# Minibinder variants against the Treponema flagellar secretion chaperone FliS

Target sequence, FliS: MGFTNNPYAAYQNTNIKTASQGKLIVLLYEGAIKNLSAAQKCFTAEGKVEPKNIEKFGNYIMKAQDIISELQVSLNMEKGGQIATNLMSLYVYFNQELMNANIGKDKKKLDFVLNMMTQLSGAWSTAANSGANAPSRSSESSLNIQG

Starting binder sequence: DIVSILTILILILKIWAAAHGNPEAFKEDRNKLKDFLRRLSGGKMSDKEVDKKINSLVIDAALFVGQDADEIKDILQ

Modelled complex:
């Protein structure tokens, strides 16, 4: 009865659920990557973090770790099967490696985590643009958006 | 092995994305994952076993993002 008068709303409601879950994941990845990239910029060309930047470096690392913890909390282990298990393993690894990078001021460990997260972010963004879009609204915007 | 886990996840997400209208990428990324899984198993998995594993993983990814599994099963065929 009400749905005949509002097919657009029913369709949007389904799209909003899928899009907001995928959009939140992509936004969290982008936030973590932004903080890790900022941490990366704290290194000199010689691979050291100057004393004046040690607190700032640690804060960027910790903010990224907080965001990765949010990704862990958001995992649906009941529905996600092996994918959720694999993501949990990656997120646990990322937080441990970032802790080691902070303690040791280890650029290689930071760069490795940043690279892995960047690859995952690209894959999530591709999936969100391809599989979650409502046909009526997003197709033109998706084709024209660079970022 | 964390790198192997990452590689599998990346390819599964790409296969899932390509299933919605990019059949060239779907076949290419699926073949990449088949080759990767066969190498990981030391060649002990048959092509049929690898295909079943890939289909299962793609279905898991679709369910993780809230998509109807029946729609994906038709595409995976």
């Amino acid at each position: 009865m009400g749905f005949t008068n509002n097919p657009y709303a029913a369709y949007q409601n389904t799209n909003i659920k899928t899009a907001s879950q995928g959009k939140l994941i992509v936004l969290l990845y982008e936030g973590a990557i932004k903080n890790l990239s900022a941490a990366q910029k704290c290194f000199t060309a010689e691979g050291k973090v100057e004393p004046k930047n040690i607190e700032k470096f640690g804060n960027y690392i910790m903010k990224a770790q907080d965001i990765i913890s949010e990704l862990q909390v958001s995992l649906n282990m009941e529905k996600g099967g092996q994918i959720a298990t694999n993501l949990m393993s990656l997120y646990v690894y990322f937080n441990q490696e970032l802790m080691n990078a902070n303690i040791g001021k280890d650029k290689k460990k930071l760069d490795f985590v940043l690279n892995m997260m960047t690859q995952l972010s690209g894959a999530w963004s591709t999936a969100a643009n391809s599989g979650a879009n409502a046909p009526s609204r997003s197709s033109e915007s998706s084709l024209n958006i660079q970022g | 092995d964390i790198v192997s886990i990452l590689t599998i996840l990346i390819l599964i997400l790409k296969i899932w994305a390509a299933a919605h209208g990019n059949p060239e990428a779907f076949k290419e990324d699926r073949n990449k994952l088949k080759d990767f899984l066969r190498r990981l198993s030391g060649g002990k998995m048959s092509d049929k076993e690898v295909d079943k594993k890939i289909n299962s993983l793609v279905i898991d990814a679709a369910l993780f993002v809230g998509q109807d599994a029946d729609e994906i099963k038709d595409i995976l065929q």

All structures and binding outcomes described here were predicted by a model, and none was measured in an experiment.

## 1. L57K

L57K, in binder helix 3, sent computed binding far below that of the starting design. Leu57 had rested against target Gln82, whereas the mutant could not be placed on FliS with confidence. A positive charge may have been poorly tolerated where leucine had offered a nonpolar surface.

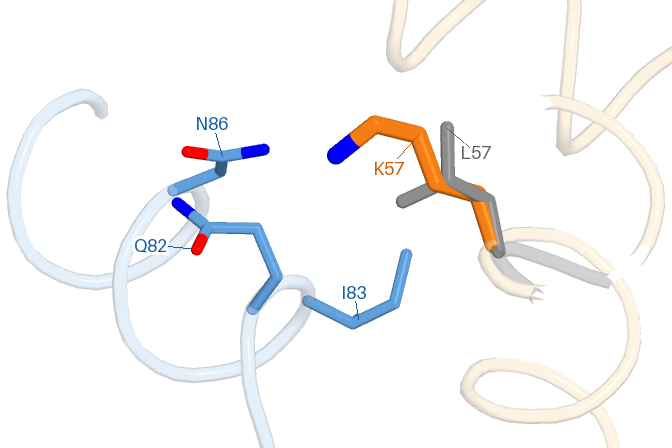
L57K near target Gln82, Ile83 and Asn86, with the old side chain in gray, the new one in orange and target residues in blue. The close-ups each come from a single predicted structure, whose polar contacts are dashed; the text goes by what most predictions agree on, which may be fewer bonds.

## 2. I2M/I12F

The helix 1 mutant I2M/I12F came out far behind the starting design in the prediction. Binder Ile2 had lain against target Leu90, Tyr93 and Met116, and binder Ile12 against target Ile83. With flexible methionine and bulky phenylalanine in their places, no reliable complex emerged, and neither mutation could be blamed alone.

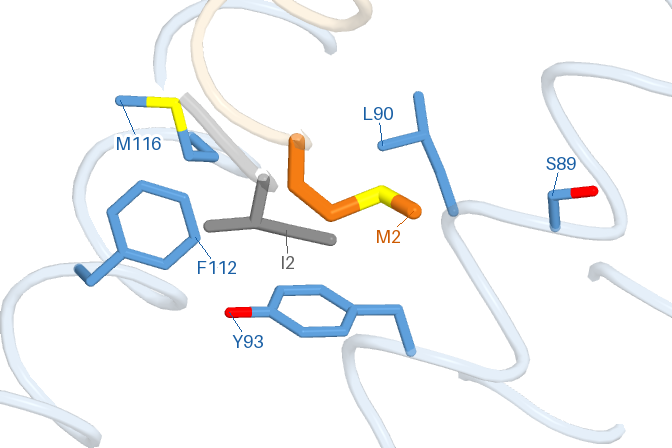
I2M beside target Leu90, Tyr93, Phe112 and Met116.

## 3. I2R

By the model, I2R was much less likely to bind than the starting design. The contacts of binder Ile2 with target Leu90, Tyr93 and Met116 gave way to an uncertain docking. That patch is largely hydrophobic and probably could not repay the cost of taking a charged arginine out of water.

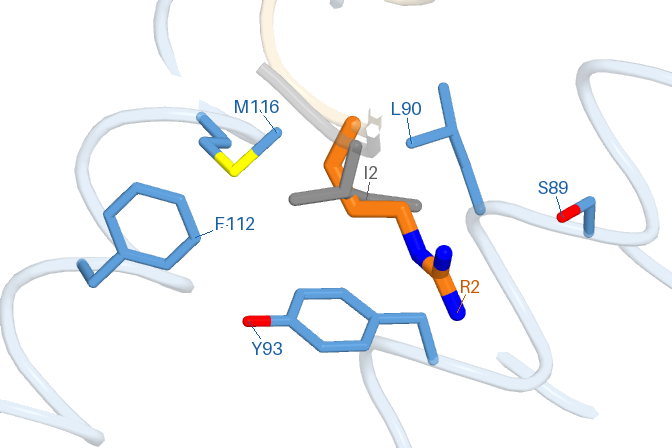
I2R beside target Leu90, Tyr93, Phe112 and Met116.

## 4. L57H

L57H left computed binding about the same, and the starting design was retained. Binder His57 kept the contact with target Gln82 and also reached Ile83. The binder shifted, with its Asp60 replacing its Ala61 against target Ile83. Histidine is mostly uncharged, which may be why it was tolerated where lysine was not.

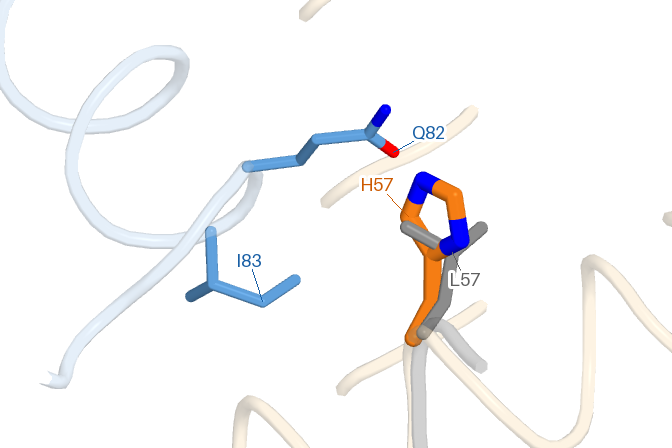
L57H with target Gln82 and Ile83.

## 5. A61F

A61F, in helix 3, was far superior to the starting design by the score. Binder Ala61 had touched only target Ile83, while Phe61 reached both Ile83 and Trp124. The aromatic ring plausibly filled hydrophobic space that a methyl group had left open. This mutant became the best design so far.

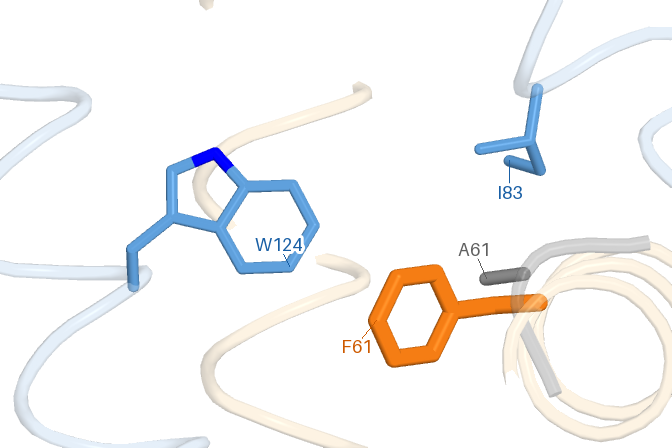
A61F with target Ile83 and Trp124.

## 6. V65L

Adding V65L to the A61F design lowered computed binding, and the mutation was dropped. In that design Val65, in binder helix 3, had no stable partner, whereas Leu65 met target Thr18 and Trp124. The binder moved, gaining contacts with target Tyr8 and Tyr11 while its Ile10 and Trp16 left target Ala123 and Ala127, respectively. The new contacts apparently did not make up for the disturbed helix 1 packing.

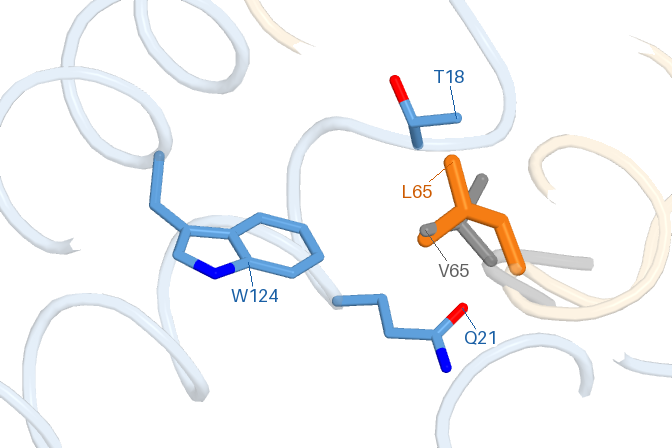
V65L near target Thr18, Gln21 and Trp124, with the old binder overlaid on the new pose.

## 7. F64L

With F64L, computed binding rose sharply over the A61F design. Phe64, in binder helix 3, had contacted target Leu75, Gly80, Ile83, Ala84, Leu87 and Trp124, while Leu64 kept to the target loop at Leu75, Asn76 and Gly80. Binder Leu57 gained target Ile83, and binder Asp60 gained target Gly80 and Gly81, suggesting that the smaller side chain let the helix settle against the loop. A61F/F64L became the best design so far.

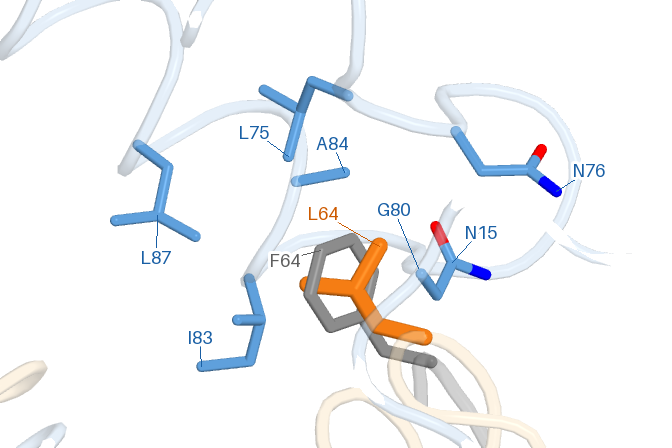
F64L among target Leu75, Asn76, Gly80, Ile83, Ala84 and Leu87.

## 8. V65F

V65F fell far behind A61F/F64L in the prediction. Binder Val65 had only grazed target Trp124, whereas Phe65 lay against Gln21, Ile25 and Trp124. Binder Trp16 also reached target Thr18, and binder His20 met target Tyr11 and hydrogen-bonded to Asn15. These added contacts did not explain the loss.

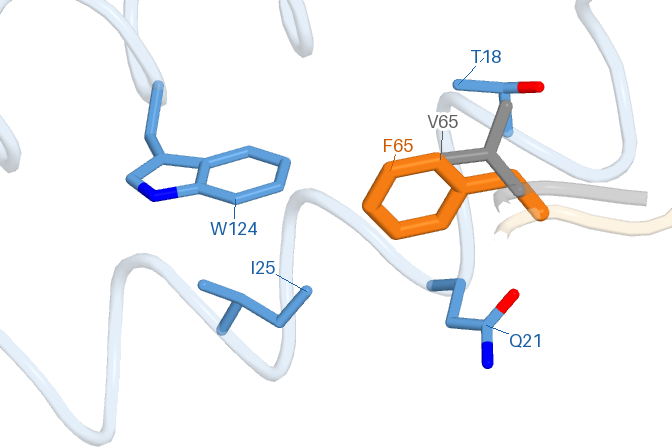
V65F near target Gln21, Ile25 and Trp124, with the old binder overlaid on the new pose.

## 9. Q67L

The binder loop mutation Q67L was far inferior to A61F/F64L by the score. Neither glutamine nor leucine made a lasting contact with FliS, although the binder changed position. Losing a polar side chain may have altered the loop, but the contacts offered no direct explanation.

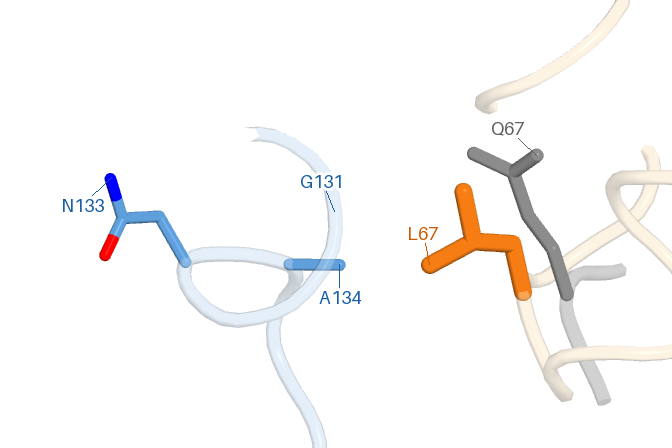
Q67L with target Gly131, Asn133 and Ala134.

## 10. Q67D

Computed binding went down when Q67D was made in A61F/F64L. Like the glutamine it replaced, binder Asp67 had no consistent target partner, so the cause was unclear. Polarity alone was evidently not enough to stand in for glutamine.

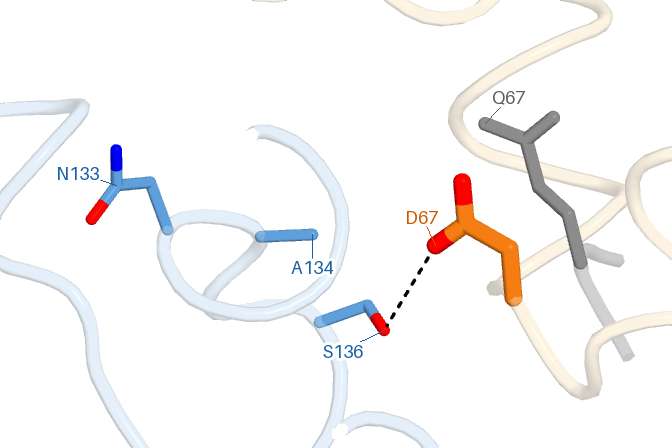
Q67D with target Asn133, Ala134 and Ser136.

## 11. I12V

I12V came out about level with A61F/F64L in the prediction and was not carried forward. Both isoleucine and valine at this helix 1 position touched target Ile83. The shorter branched side chain seemed sufficient for that hydrophobic contact.

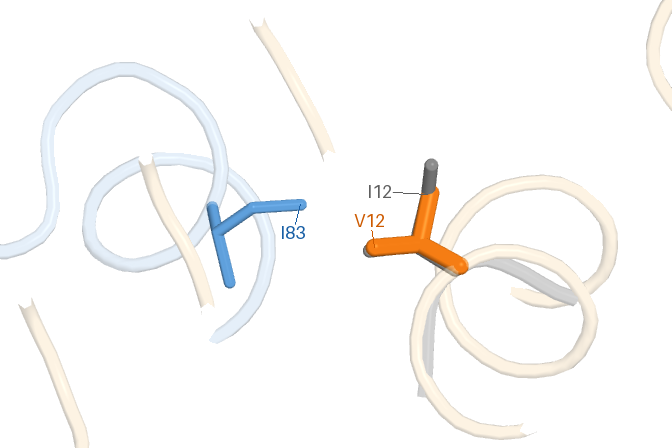
I12V next to target Ile83.

## 12. A17I

The model rated A17I, in helix 1, much less likely to bind than A61F/F64L. Binder Ala17 had sat against target Thr126 and Ala127, and Ile17 kept only Thr126. The binder shifted, bringing its Leu6 onto target Leu90 but parting its Ile2, Ile10 and Leu13 from target Met116, Ala123 and Trp124, respectively. The extra bulk probably wedged the helices apart.

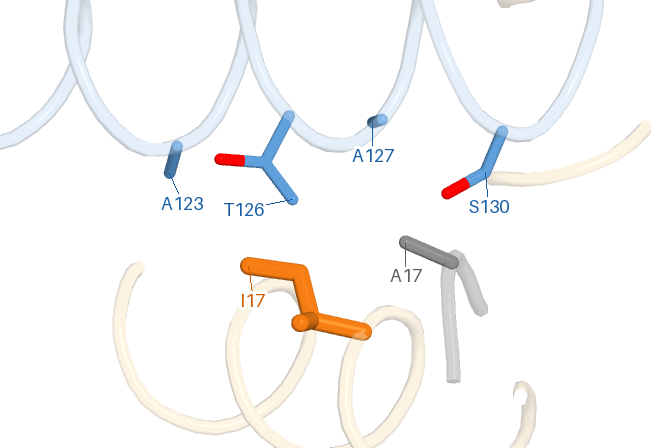
A17I near target Ala123, Thr126, Ala127 and Ser130.

## 13. A17L

A17L caused a large drop in computed binding from A61F/F64L. Binder Leu17 kept target Ala127 but lost Thr126, and the binder again moved. Since leucine and isoleucine fared alike, size seemed a likelier cause than the position of the branch.

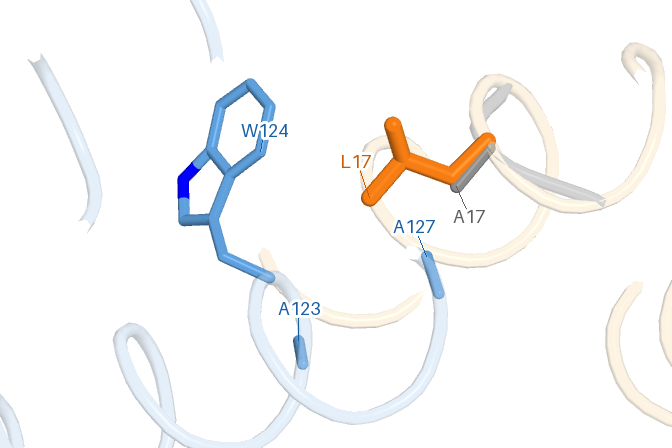
A17L near target Ala123, Trp124 and Ala127, with the old binder overlaid on the new pose.

## 14. L9H/I10K

By the score, L9H/I10K was far inferior to A61F/F64L. In helix 1, binder Leu9 had nestled among target Ile83, Asn86, Leu87 and Leu90, and binder Ile10 against target Gln119 and Ala123. The mutant had no dependable placement. Burying polar or charged groups on this mostly nonpolar surface was a likely cost, though the two effects were not separated.

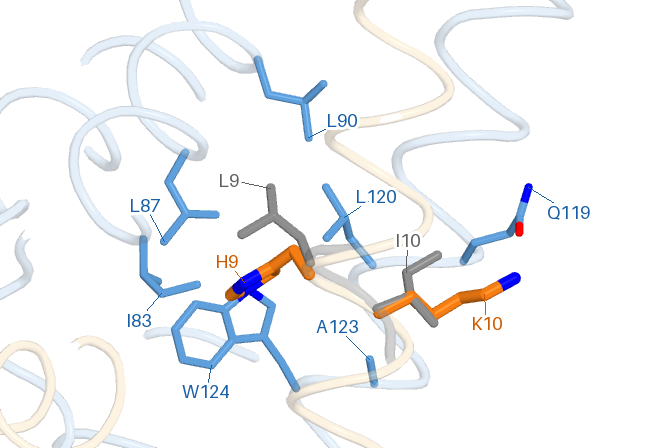
L9H/I10K overlaid on the earlier design's pose, near target Ile83, Leu87, Leu90, Gln119 and Ala123.

## 15. V65A

V65A trailed A61F/F64L by a wide margin in the prediction. The light touch of binder Val65 on target Trp124 gave way to a hydrogen bond between the backbones of binder Ala65 and target Gly22, and binder Ile10 lost target Ala123. Taken with the leucine and phenylalanine mutants, this suggested that valine's size and shape helped seat the binder despite its sparse contact.

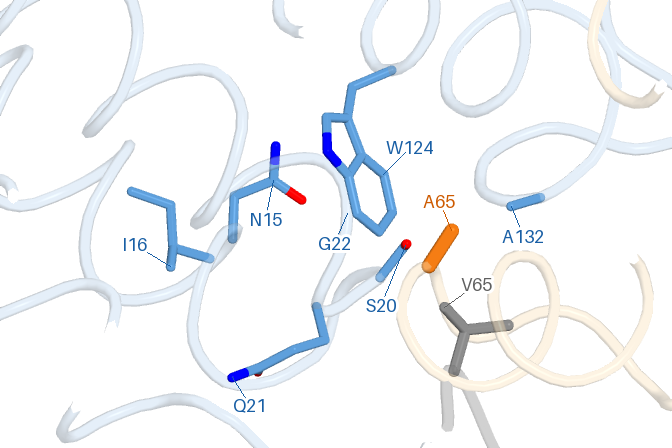
V65A with target Gln21, Gly22 and Trp124.

## 16. L9W

L9W made the A61F/F64L design far less likely to bind, by the model. Where binder Leu9 had fitted among target Ile83, Asn86, Leu87 and Leu90, tryptophan yielded no convincing complex. Its large, rigid ring system was probably too much for that space.

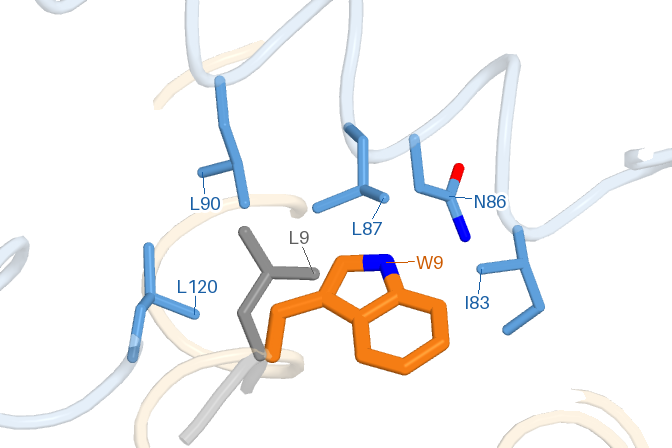
L9W among target Ile83, Asn86, Leu87, Leu90 and Leu120.

## 17. H20Q/Q67D

Computed binding fell steeply with H20Q/Q67D relative to A61F/F64L. His20, in binder helix 1, had just brushed target Ser130; Gln20 lay against it, while binder Asp67 still lacked a stable partner. In the shifted complex, the backbone of binder Ala17 hydrogen-bonded to target Ser130, and binder Ala19 and Pro23 reached target Tyr11 and Tyr8, but binder Trp16 lost target Ala127. Q67D alone had cost less, so H20Q probably added to the loss.

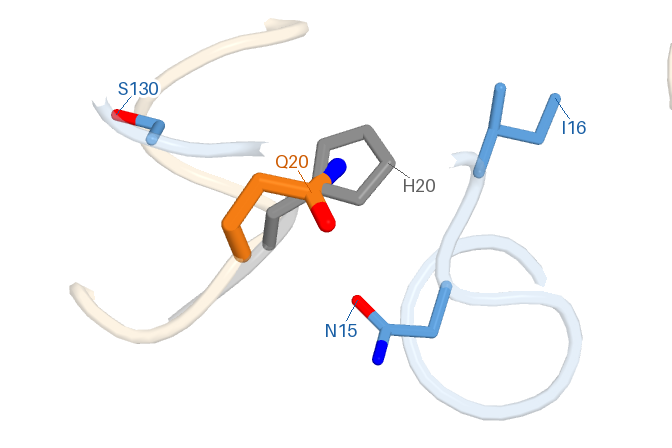
H20Q near target Asn15, Ile16 and Ser130, with the old binder overlaid on the new pose.

## 18. L9V/L13I

L9V/L13I came out ahead of A61F/F64L in the prediction, and both mutations joined the best design so far. Binder Val9 gave up target Ile83 but kept Asn86, Leu87 and Leu90. Binder Ile13 held the same target partners as Leu13, Ala123 and Trp124, and binder Leu6 gained target Leu90. The beta-branched pair may have let helix 1 fit more snugly, but neither mutation was tested alone.

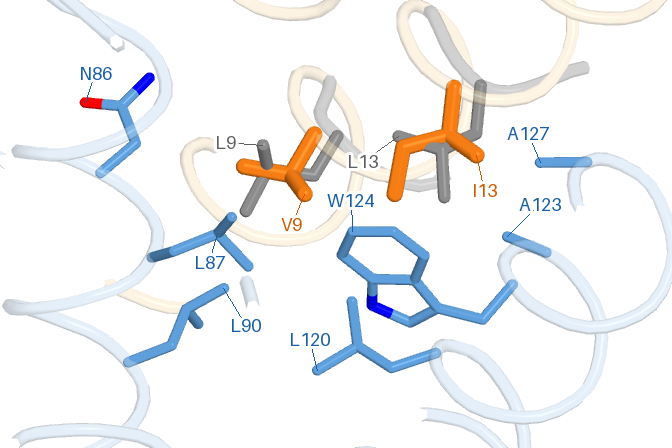
L9V/L13I with target Asn86, Leu87, Leu90, Ala123 and Trp124.

## 19. I2V

I2V roughly tied with the best design so far by the score and was not kept. Binder Ile2 had contacted target Leu90, Tyr93 and Phe112, and Val2 retained the aromatic partners while losing Leu90. A smaller hydrophobic side chain appeared adequate here.

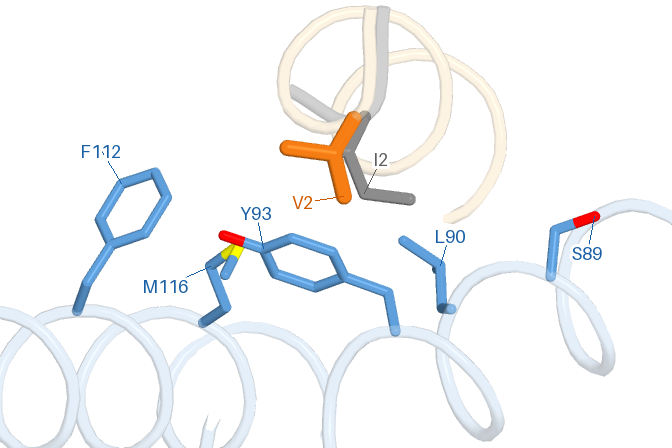
I2V beside target Leu90, Tyr93 and Phe112.

## The final design and what FliS wants from a binder

The best design overall was L9V/L13I/A61F/F64L. It finished far ahead of the starting design in the prediction, with a confidently modelled interface.

Final binder sequence: DIVSILTIVILIIKIWAAAHGNPEAFKEDRNKLKDFLRRLSGGKMSDKEVDKKINSLVIDFALLVGQDADEIKDILQ

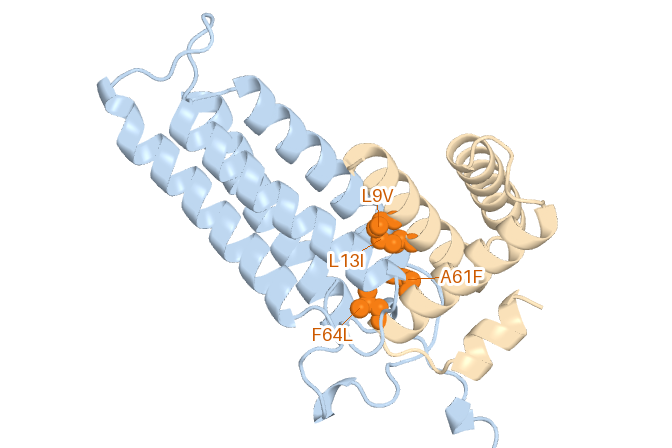
The whole final complex, with FliS in pale blue, the binder in pale orange and the side chains that differ from the start as orange spheres.

The predictions favored a hydrophobic face on binder helix 1, with Ile2, Ile5, Leu6, Val9, Ile10, Ile12 and Ile13 covering the target helices around Ile83, Leu87, Leu90, Leu120, Ala123 and Trp124. Compact, branched side chains suited this face: isoleucine or valine at binder positions 2 and 12, and valine at 9 paired with isoleucine at 13. Binder position 17, facing target Thr126 and Ala127, did best as alanine.

On binder helix 3, the largest computed gains came from phenylalanine at 61, spanning target Ile83 and Trp124, and then leucine at 64, against the target loop from Leu75 to Gly80. Binder position 57 accepted leucine or histidine, and binder Asp60 hydrogen-bonded to the backbone of target Gln82. Binder Val65 and Gln67 were preferred over every replacement tried, despite little or no direct contact.

The predictions argued against positive charge at binder positions 2 and 57, larger side chains at 9 and 17, and the combinations I2M/I12F, L9H/I10K and H20Q/Q67D. Extra contacts were not a benefit in themselves, since every mutant that gained partners in the target's N-terminal stretch, from Tyr8 to Ile25, came out behind. The model favored side chains sized to the existing hydrophobic site, with both binder helices staying seated on it.